Our target is a bacterial 4a-hydroxytetrahydrobiopterin dehydratase: MAWDQTPERWVREFQFDDFRAAMAFLNRVADVAEELGHHPEIFNVYGRVRLTLTTHDAGNVVTEKDHRLAAAIDALLED

We start from this antibody Fv, with each chain numbered sequentially: VH: QVQLVQSGAEVKKPGASVKVSCKAFGYDLLLKSVHWVRQAPGQGLEWVGWILPLLGITNYAQKFQGRVTMTRDTSISTAYMELSRLRSDDTAVYYCARLGFRRPENNIWGQGTMVTVSS VL: DIQMTQSPSSVSASVGDRVTIACRASESISSFLNWYQQRPGKAPQLLIYAASKLQSGVPSRFSGSGSGTDFTLTINSLQPEDFATYYCQQGLFGPLTFGGGTKLEIK

Backbone model:
């Protein structure tokens, strides 16, 4: 799946086999987010994950920080 | 078709640095993680770290923090691992590998680079 | 970090034997476990992924089982080309971690 993109936010949903797999993915996302200094909104229920990217201190719009974070998250999934 | 080809063997003295290259063929290096794993003679496999080449984002094993640097040159589809302040116990074969989280059936390994650190 | 404990560290067996290698994770990794074969002087090669799925080109005498913390690699009817070192590996959490390896020697 690709990111659902608007000027205000990018949203992507993910489905994993179980909660453990979802948490493993989210921990890798956390590592990337910490390295970049930019973090997503995270929603998780069981194996479902929704990530929402926006830059709050830029007035809740998508910035280059969100583009970089999205690219890093996509790389985690492509492997 | 898809392969990772590494630079040749290196002999170094303690205190020196080594830089190993890993060139990707048959796929877009930019879009895939590159892991580095080493193996001392007669020993098991030890993860060193990874790089996400698109943005140069890295994550290193704690043991190597401060001594390892992973970089890439996307224009020539090549990743690099540099290890500094070498010690004799850094003697190992160093592998680059594509080790994916979701599609492990697509994992590939380079042929390995022997790095020997001796007086 | 998730510790991977592999046993035995070595095994000596004859052609035609059935060999079983165990791998235990320090916490649940669901089915996110890979098995590698490494021949002397070569890079590791993937045998089994997702605990039980055979990689393309791997003979059916290899099989994997388990989920959670306890995993098994089985080689039925051992062949001369199977003597090698075998590693389990988890890629679910944090740094990738490998078992200590099992060296399979032919009697």
């Amino acid at each position: 799946m690709a990111w659902d993109q608007t000027p205000e936010r990018w949203v992507r949903e993910f489905q994993f086999d179980d909660f453990r797999a979802a948490m493993a993915f989210l921990n890798r996302v956390a590592d990337v987010a910490e390295e970049l200094g930019h973090h997503p909104e995270i929603f998780n229920v069981y194996g479902r994950v929704r990530l929402t990217l926006t830059t709050h201190d830029a007035g809740n719009v998508v910035t280059e920080k969100d583009h970089r974070l999205a690219a890093a998250i996509d790389a985690l999934l492509e492997d | 078709q898809v392969q990772l080809v590494q630079s040749g063997a290196e002999v170094k003295k303690p205190g020196a640095s080594v830089k190993v290259s890993c060139k990707a063929f048959g796929y877009d290096l930019l879009l895939k993680s590159v892991h580095w794993v080493r193996q001392a003679p007669g020993q098991g496999l030890e993860w060193v770290g990874w790089i996400l080449p698109l943005l140069g984002i890295t994550n290193y094993a704690q043991k190597f923090q401060g001594r390892v640097t992973m970089t890439r040159d996307t224009s020539i589809s090549t990743a690099y691992m540099e290890l500094s302040r070498l010690r004799s116990d850094d003697t190992a074969v160093y592998y680059c590998a594509r080790l994916g989280f979701r599609r492990p059936e697509n994992n590939i390994w380079g042929q390995g680079t022997m790095v020997t650190v001796s007086s | 970090d998730i510790q991977m404990t592999q046993s035995p560290s070595s095994v000596s067996a004859s052609v035609g034997d059935r060999v079983t290698i165990a791998c235990r994770a320090s916490e649940s990794i669901s089915s996110f476990l890979n098995w590698y074969q490494q021949r002397p002087g070569k890079a590791p090669q993937l045998l089994i992924y997702a605990a039980s799925k055979l990689q393309s080109g791997v003979p059916s005498r290899f099989s994997g089982s388990g989920s959670g913390t306890d995993f098994t690699l089985t080689i039925n009817s051992l062949q001369p080309e199977d003597f090698a070192t075998y590693y389990c590996q988890q890629g679910l959490f944090g740094p990738l971690t490998f078992g200590g390896g099992t060296k399979l020697e032919i009697k």

Every structure and binding effect here is computed, not measured.

## VL F93N

Let's begin in CDR-L3, where VL F93 rests against target A24. Engineered into the starting design, our first parent sequence, F93N is predicted to loosen binding. The variant has no reliable pose, but a small polar amide is probably a poor replacement for a ring covering an alanine.

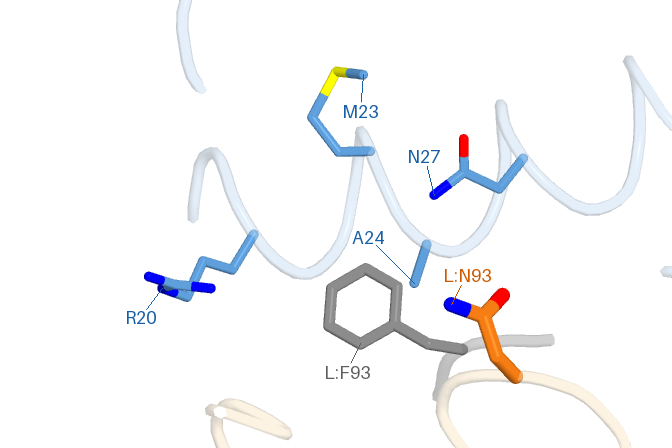
VL F93N near target R20, M23, A24 and N27, with the old side chain gray, the new one orange and target residues blue. The close-ups each come from a single predicted structure, whose polar contacts are dashed; a bond that most other predictions lack is treated as absent in the text.

## VL F93Y

Now take the same ring on target A24 and add a hydroxyl. What we model is VL F93Y, and it appears to impair binding. Again the pose is uncertain. Both substitutions add polarity, which suggests that this spot prefers a nonpolar side chain, and phenylalanine stays.

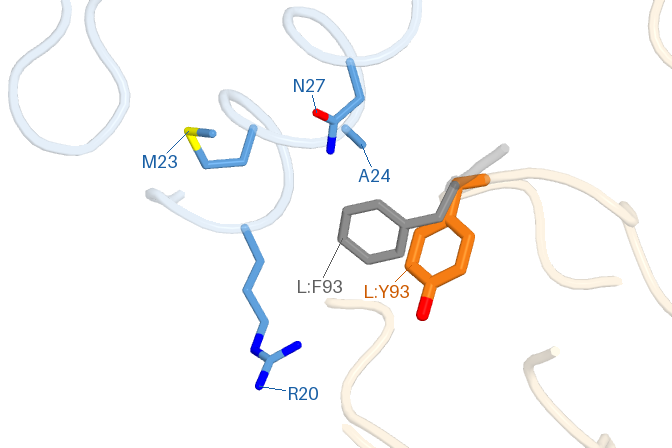
VL F93Y beside target R20, M23, A24 and N27.

## VH W50L and L55Q

In CDR-H2, VH W50 grazes target V32 and L76, while VH L55 leans on target R68. Computationally, the variant carrying W50L and L55Q binds less favorably than the parent sequence. We can't place it with confidence. Both substitutions remove nonpolar surface, and either could be responsible.

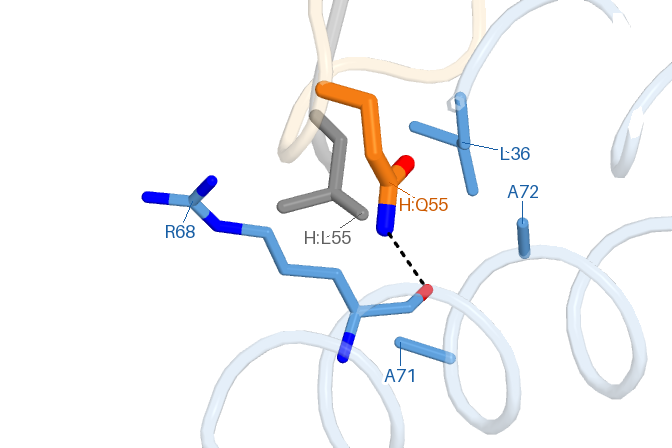
VH L55Q with target L36, R68, A71 and A72.

## VH S33K

Next is VH S33K, at a CDR-H1 serine with no consistent target contact. Its predicted effect on binding is unfavorable. Without a dependable pose, we can only suspect that lysine's charge is hard to accommodate here.

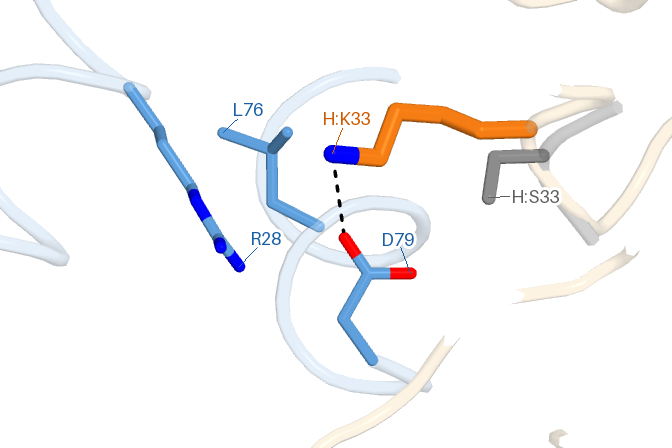
VH S33K near target R28, L76 and D79.

## VH L52Y

VH L52 sits against a nonpolar patch of target helix, formed by A72, A75 and L76. Variant L52Y behaves in the model as a compromised binder. Its placement is unresolved, though a rigid ring may simply be too bulky for this spot. Our parent sequence is still the starting design.

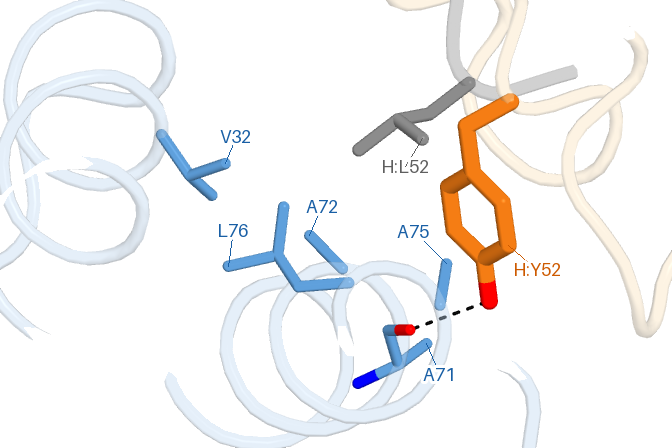
VH L52Y with target V32, A71, A72, A75 and L76.

## VL G94Y

Back in CDR-L3, VL G94 only brushes target R28. Compared with the parent sequence, the variant carrying G94Y shows a large gain in predicted affinity.

The tyrosine lies against target R28 and hydrogen-bonds to it, probably filling space that glycine leaves empty. Elsewhere, VH R98 and R102 gain salt bridges to target E78 and D79, respectively, while VL S28 loses its packing against target R20. We carry G94Y forward.

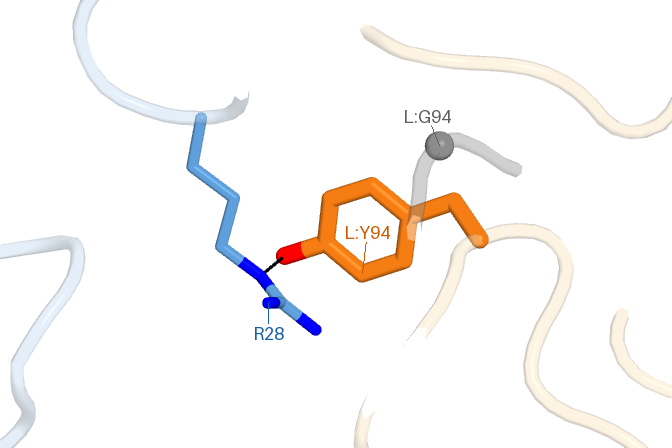
VL G94Y beside target R28.

## VH R102L

In CDR-H3, VH R102 has that salt bridge to target D79 and touches L77, but it also lies near the target's positively charged R12. Engineered into the parent sequence, R102L is predicted to tighten binding.

Leucine keeps the backbone hydrogen bond to target L77 and nestles against both L77 and D79. Next door, VH R103 gains a hydrogen bond to the target's D79 backbone. Nonpolar packing and relief from repulsion likely outweigh the lost salt bridge. R102L joins the parent sequence.

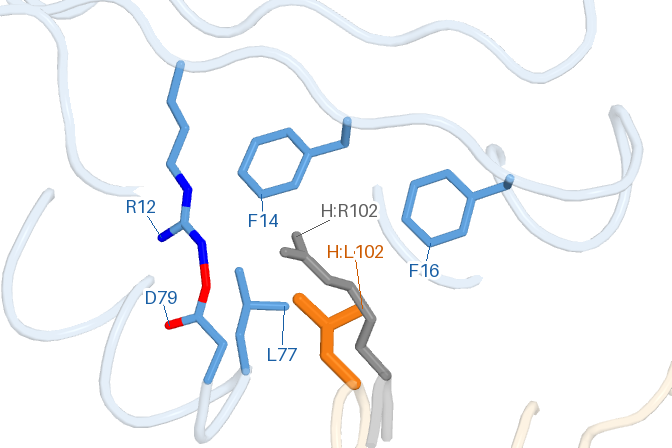
VH R102L with target R12, F14, F16, L77 and D79.

## VH L55K

By now, VH L55 rests on target L36. Here we model L55K, and it appears to impair binding. The lysine lies against target R68, bringing two positive charges together, and VH L52 loses contact with target A75. Repulsion may add to the cost of giving up a nonpolar side chain, so leucine stays.

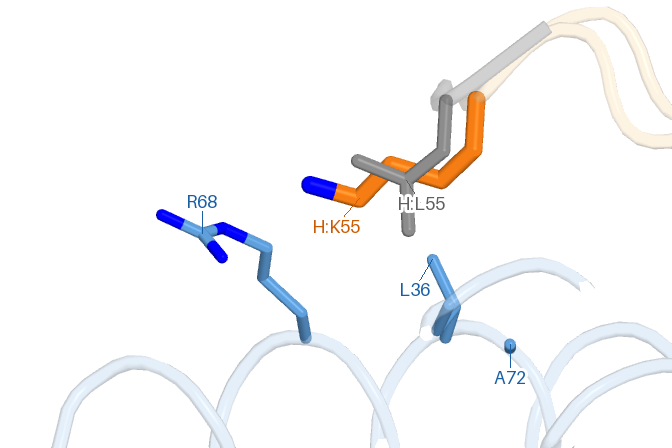
VH L55K near target L36, R68 and A72.

## VH L52D

Let's return to VH L52, currently against target A75 and L76. Computationally, the variant carrying L52D binds far less favorably than the parent sequence. No trustworthy pose emerges, but burying a carboxylate against nonpolar residues should be costly. Taken with L52Y, this suggests that both shape and hydrophobicity matter.

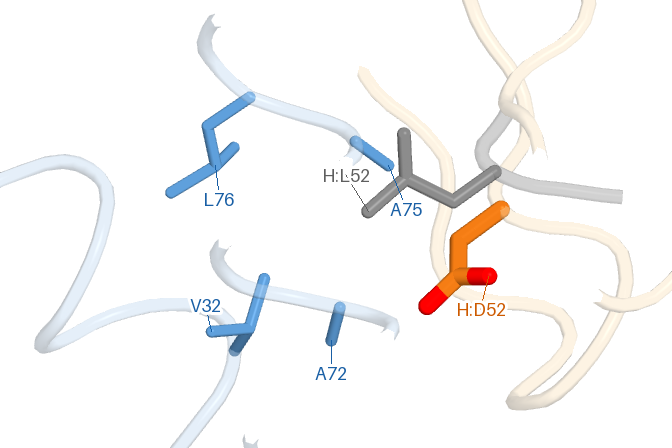
VH L52D with target V32, A72, A75 and L76.

## VH R103P and VL F32I

This variant pairs VH R103P with VL F32I. The arginine touches target D79 and hydrogen-bonds to its backbone, while the phenylalanine just skims target A21. The predicted effect on binding is unfavorable.

Neither new residue holds a steady target contact, and VH L102 loses its packing against target D79. Proline has no backbone NH and may reshape CDR-H3, but we can't separate its effect from the isoleucine's.

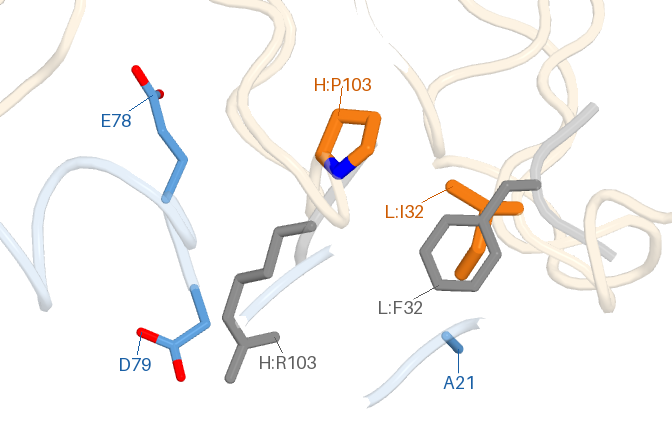
VH R103P and VL F32I with target A21, E78 and D79.

## VH N59K

VH N59, in CDR-H2, scarcely reaches target D31. Variant N59K behaves in the model as a binder roughly equivalent to the parent sequence.

Lysine does meet target D31 and form a salt bridge, while VH L52 loses contact with target L76. Perhaps the new pairing only repays the cost of pulling both charges from water. We keep asparagine.

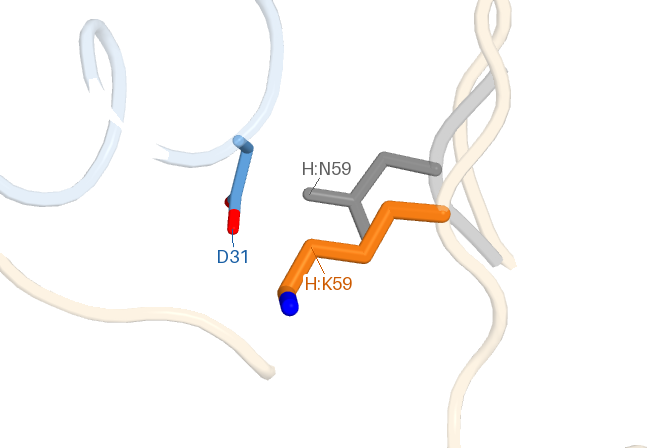
VH N59K beside target D31.

## VH F101Y

In CDR-H3, VH F101 sits among target F16, F25, R28 and L77. Compared with the parent sequence, the variant carrying F101Y shows a large loss of predicted affinity.

Notice that tyrosine gains hydrogen bonds, including to the backbone of target A21 and F25. Yet it loses target F16 and L77, and VH S33 shifts from target E78 to D79. The likely lesson is that this largely nonpolar pocket accepts a hydroxyl only at the expense of its packing.

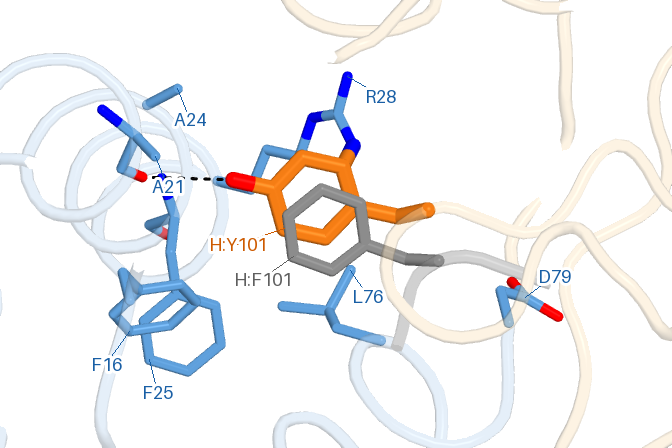
VH F101Y among target F16, A21, A24, F25, R28, L76 and D79.

## VH G100I and L102S

On either side of that ring, VH G100 lightly touches target E78, and VH L102 lies against target L77 and D79. Engineered together into the parent sequence, G100I and L102S are predicted to loosen binding greatly. The pose is too uncertain to interpret. Isoleucine could strain a loop that needs glycine, serine could forfeit leucine's packing, or both.

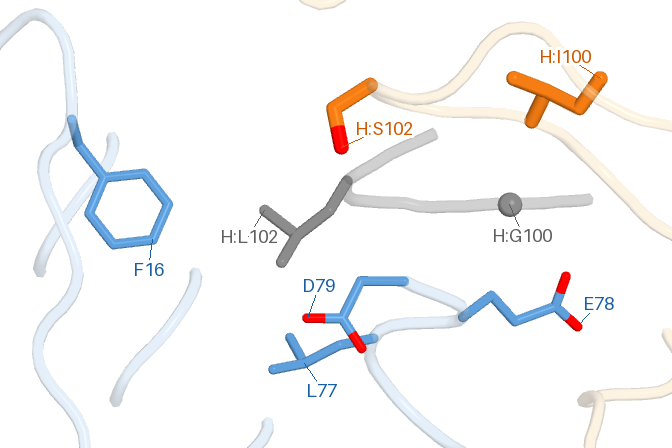
VH G100I and L102S laid onto the parent's pose, with target F16, L77, E78 and D79.

## VH S33Y

In the current parent sequence, VH S33 hydrogen-bonds to target E78. What we model now is S33Y, and it appears to enhance binding.

The ring reaches target V32, A75, L76 and D79, and the residue hydrogen-bonds to the backbone of target A72. VH W50 also settles against target V32, although some contacts with target E78 are lost. This position seems to have room for a large, uncharged side chain, which would fit the earlier lysine result. We carry S33Y forward.

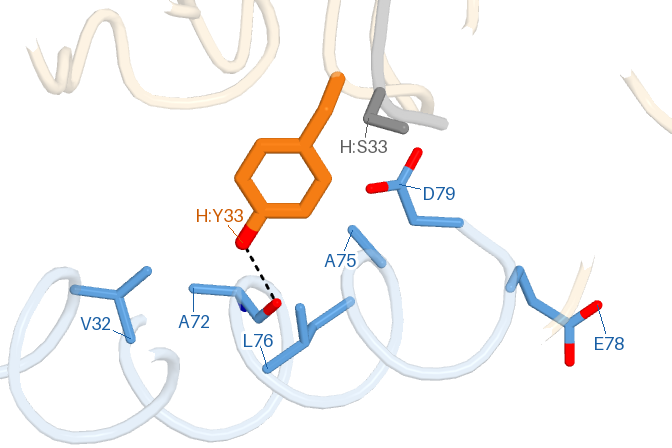
VH S33Y with target V32, A72, A75, L76, E78 and D79.

## VH W50I and N106Y

So VH W50 now rests on target V32, while VH N106 only grazes target E78. Computationally, the variant carrying W50I and N106Y binds far less favorably than the parent sequence.

Neither replacement makes a lasting target contact, and VH Y33 loses both its packing on target V32 and its hydrogen bond to A72. Tryptophan may brace that tyrosine, though N106Y could also contribute to the loss.

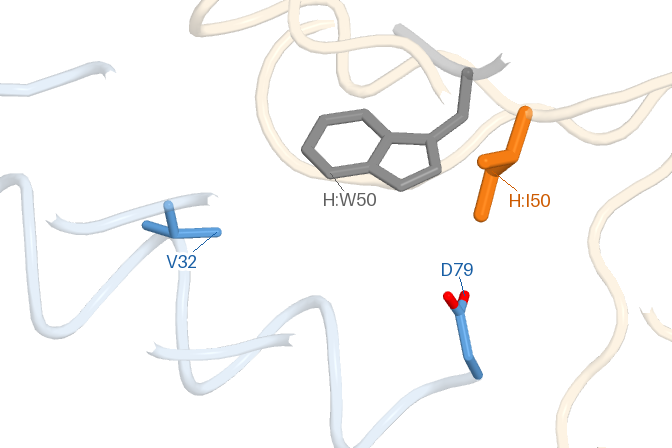
VH W50I near target V32 and D79.

## VH L31K and N106R

Now consider VH L31K with VH N106R. The leucine makes only glancing contact with target A75, as does the asparagine with target E78. The predicted effect on binding is favorable.

The arginine forms a salt bridge with target E78, while the lysine still hardly touches target A75. Positive charge near the target's acidic end is a plausible explanation, but neither substitution is tested alone. We keep both.

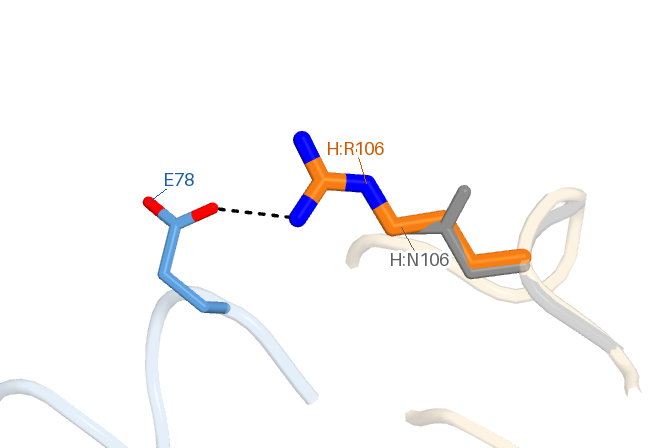
VH N106R beside target E78.

## What this target wants

The best design carries VL G94Y with VH L31K, S33Y, R102L and N106R. It has a confidently modeled interface and is predicted to bind far better than the starting design.

Here is its sequence: VH: QVQLVQSGAEVKKPGASVKVSCKAFGYDLLKKYVHWVRQAPGQGLEWVGWILPLLGITNYAQKFQGRVTMTRDTSISTAYMELSRLRSDDTAVYYCARLGFLRPERNIWGQGTMVTVSS VL: DIQMTQSPSSVSASVGDRVTIACRASESISSFLNWYQQRPGKAPQLLIYAASKLQSGVPSRFSGSGSGTDFTLTINSLQPEDFATYYCQQGLFYPLTFGGGTKLEIK

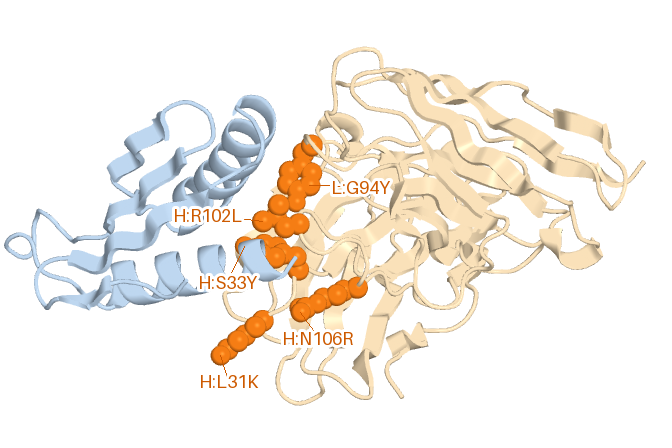
The whole final complex, with the target pale blue, the binder pale orange and side chains that differ from the start as orange spheres.

So what do the predictions favor? First, they favor aromatic cover for the target's helices: tyrosine at VL 94 against target R28, tyrosine at VH 33 over target V32, A75 and L76, and phenylalanines at VH 101 and VL 93 around target A24. Second, they favor leucines at VH 52 and 55 near target A72, and at VH 102 against target F16 and L77. Third, they support keeping VH W50 against target V32 and placing arginines at VH 103 and 106 beside the target's acidic E78 and D79, though that evidence comes from paired substitutions.

The predictions argue against adding hydroxyls to those two phenylalanines, putting a ring or an acid at VH 52, and placing positive charge at VH 33 or near target R12 and R68. On this surface, a new hydrogen bond or salt bridge looks most useful when the nonpolar packing around it holds.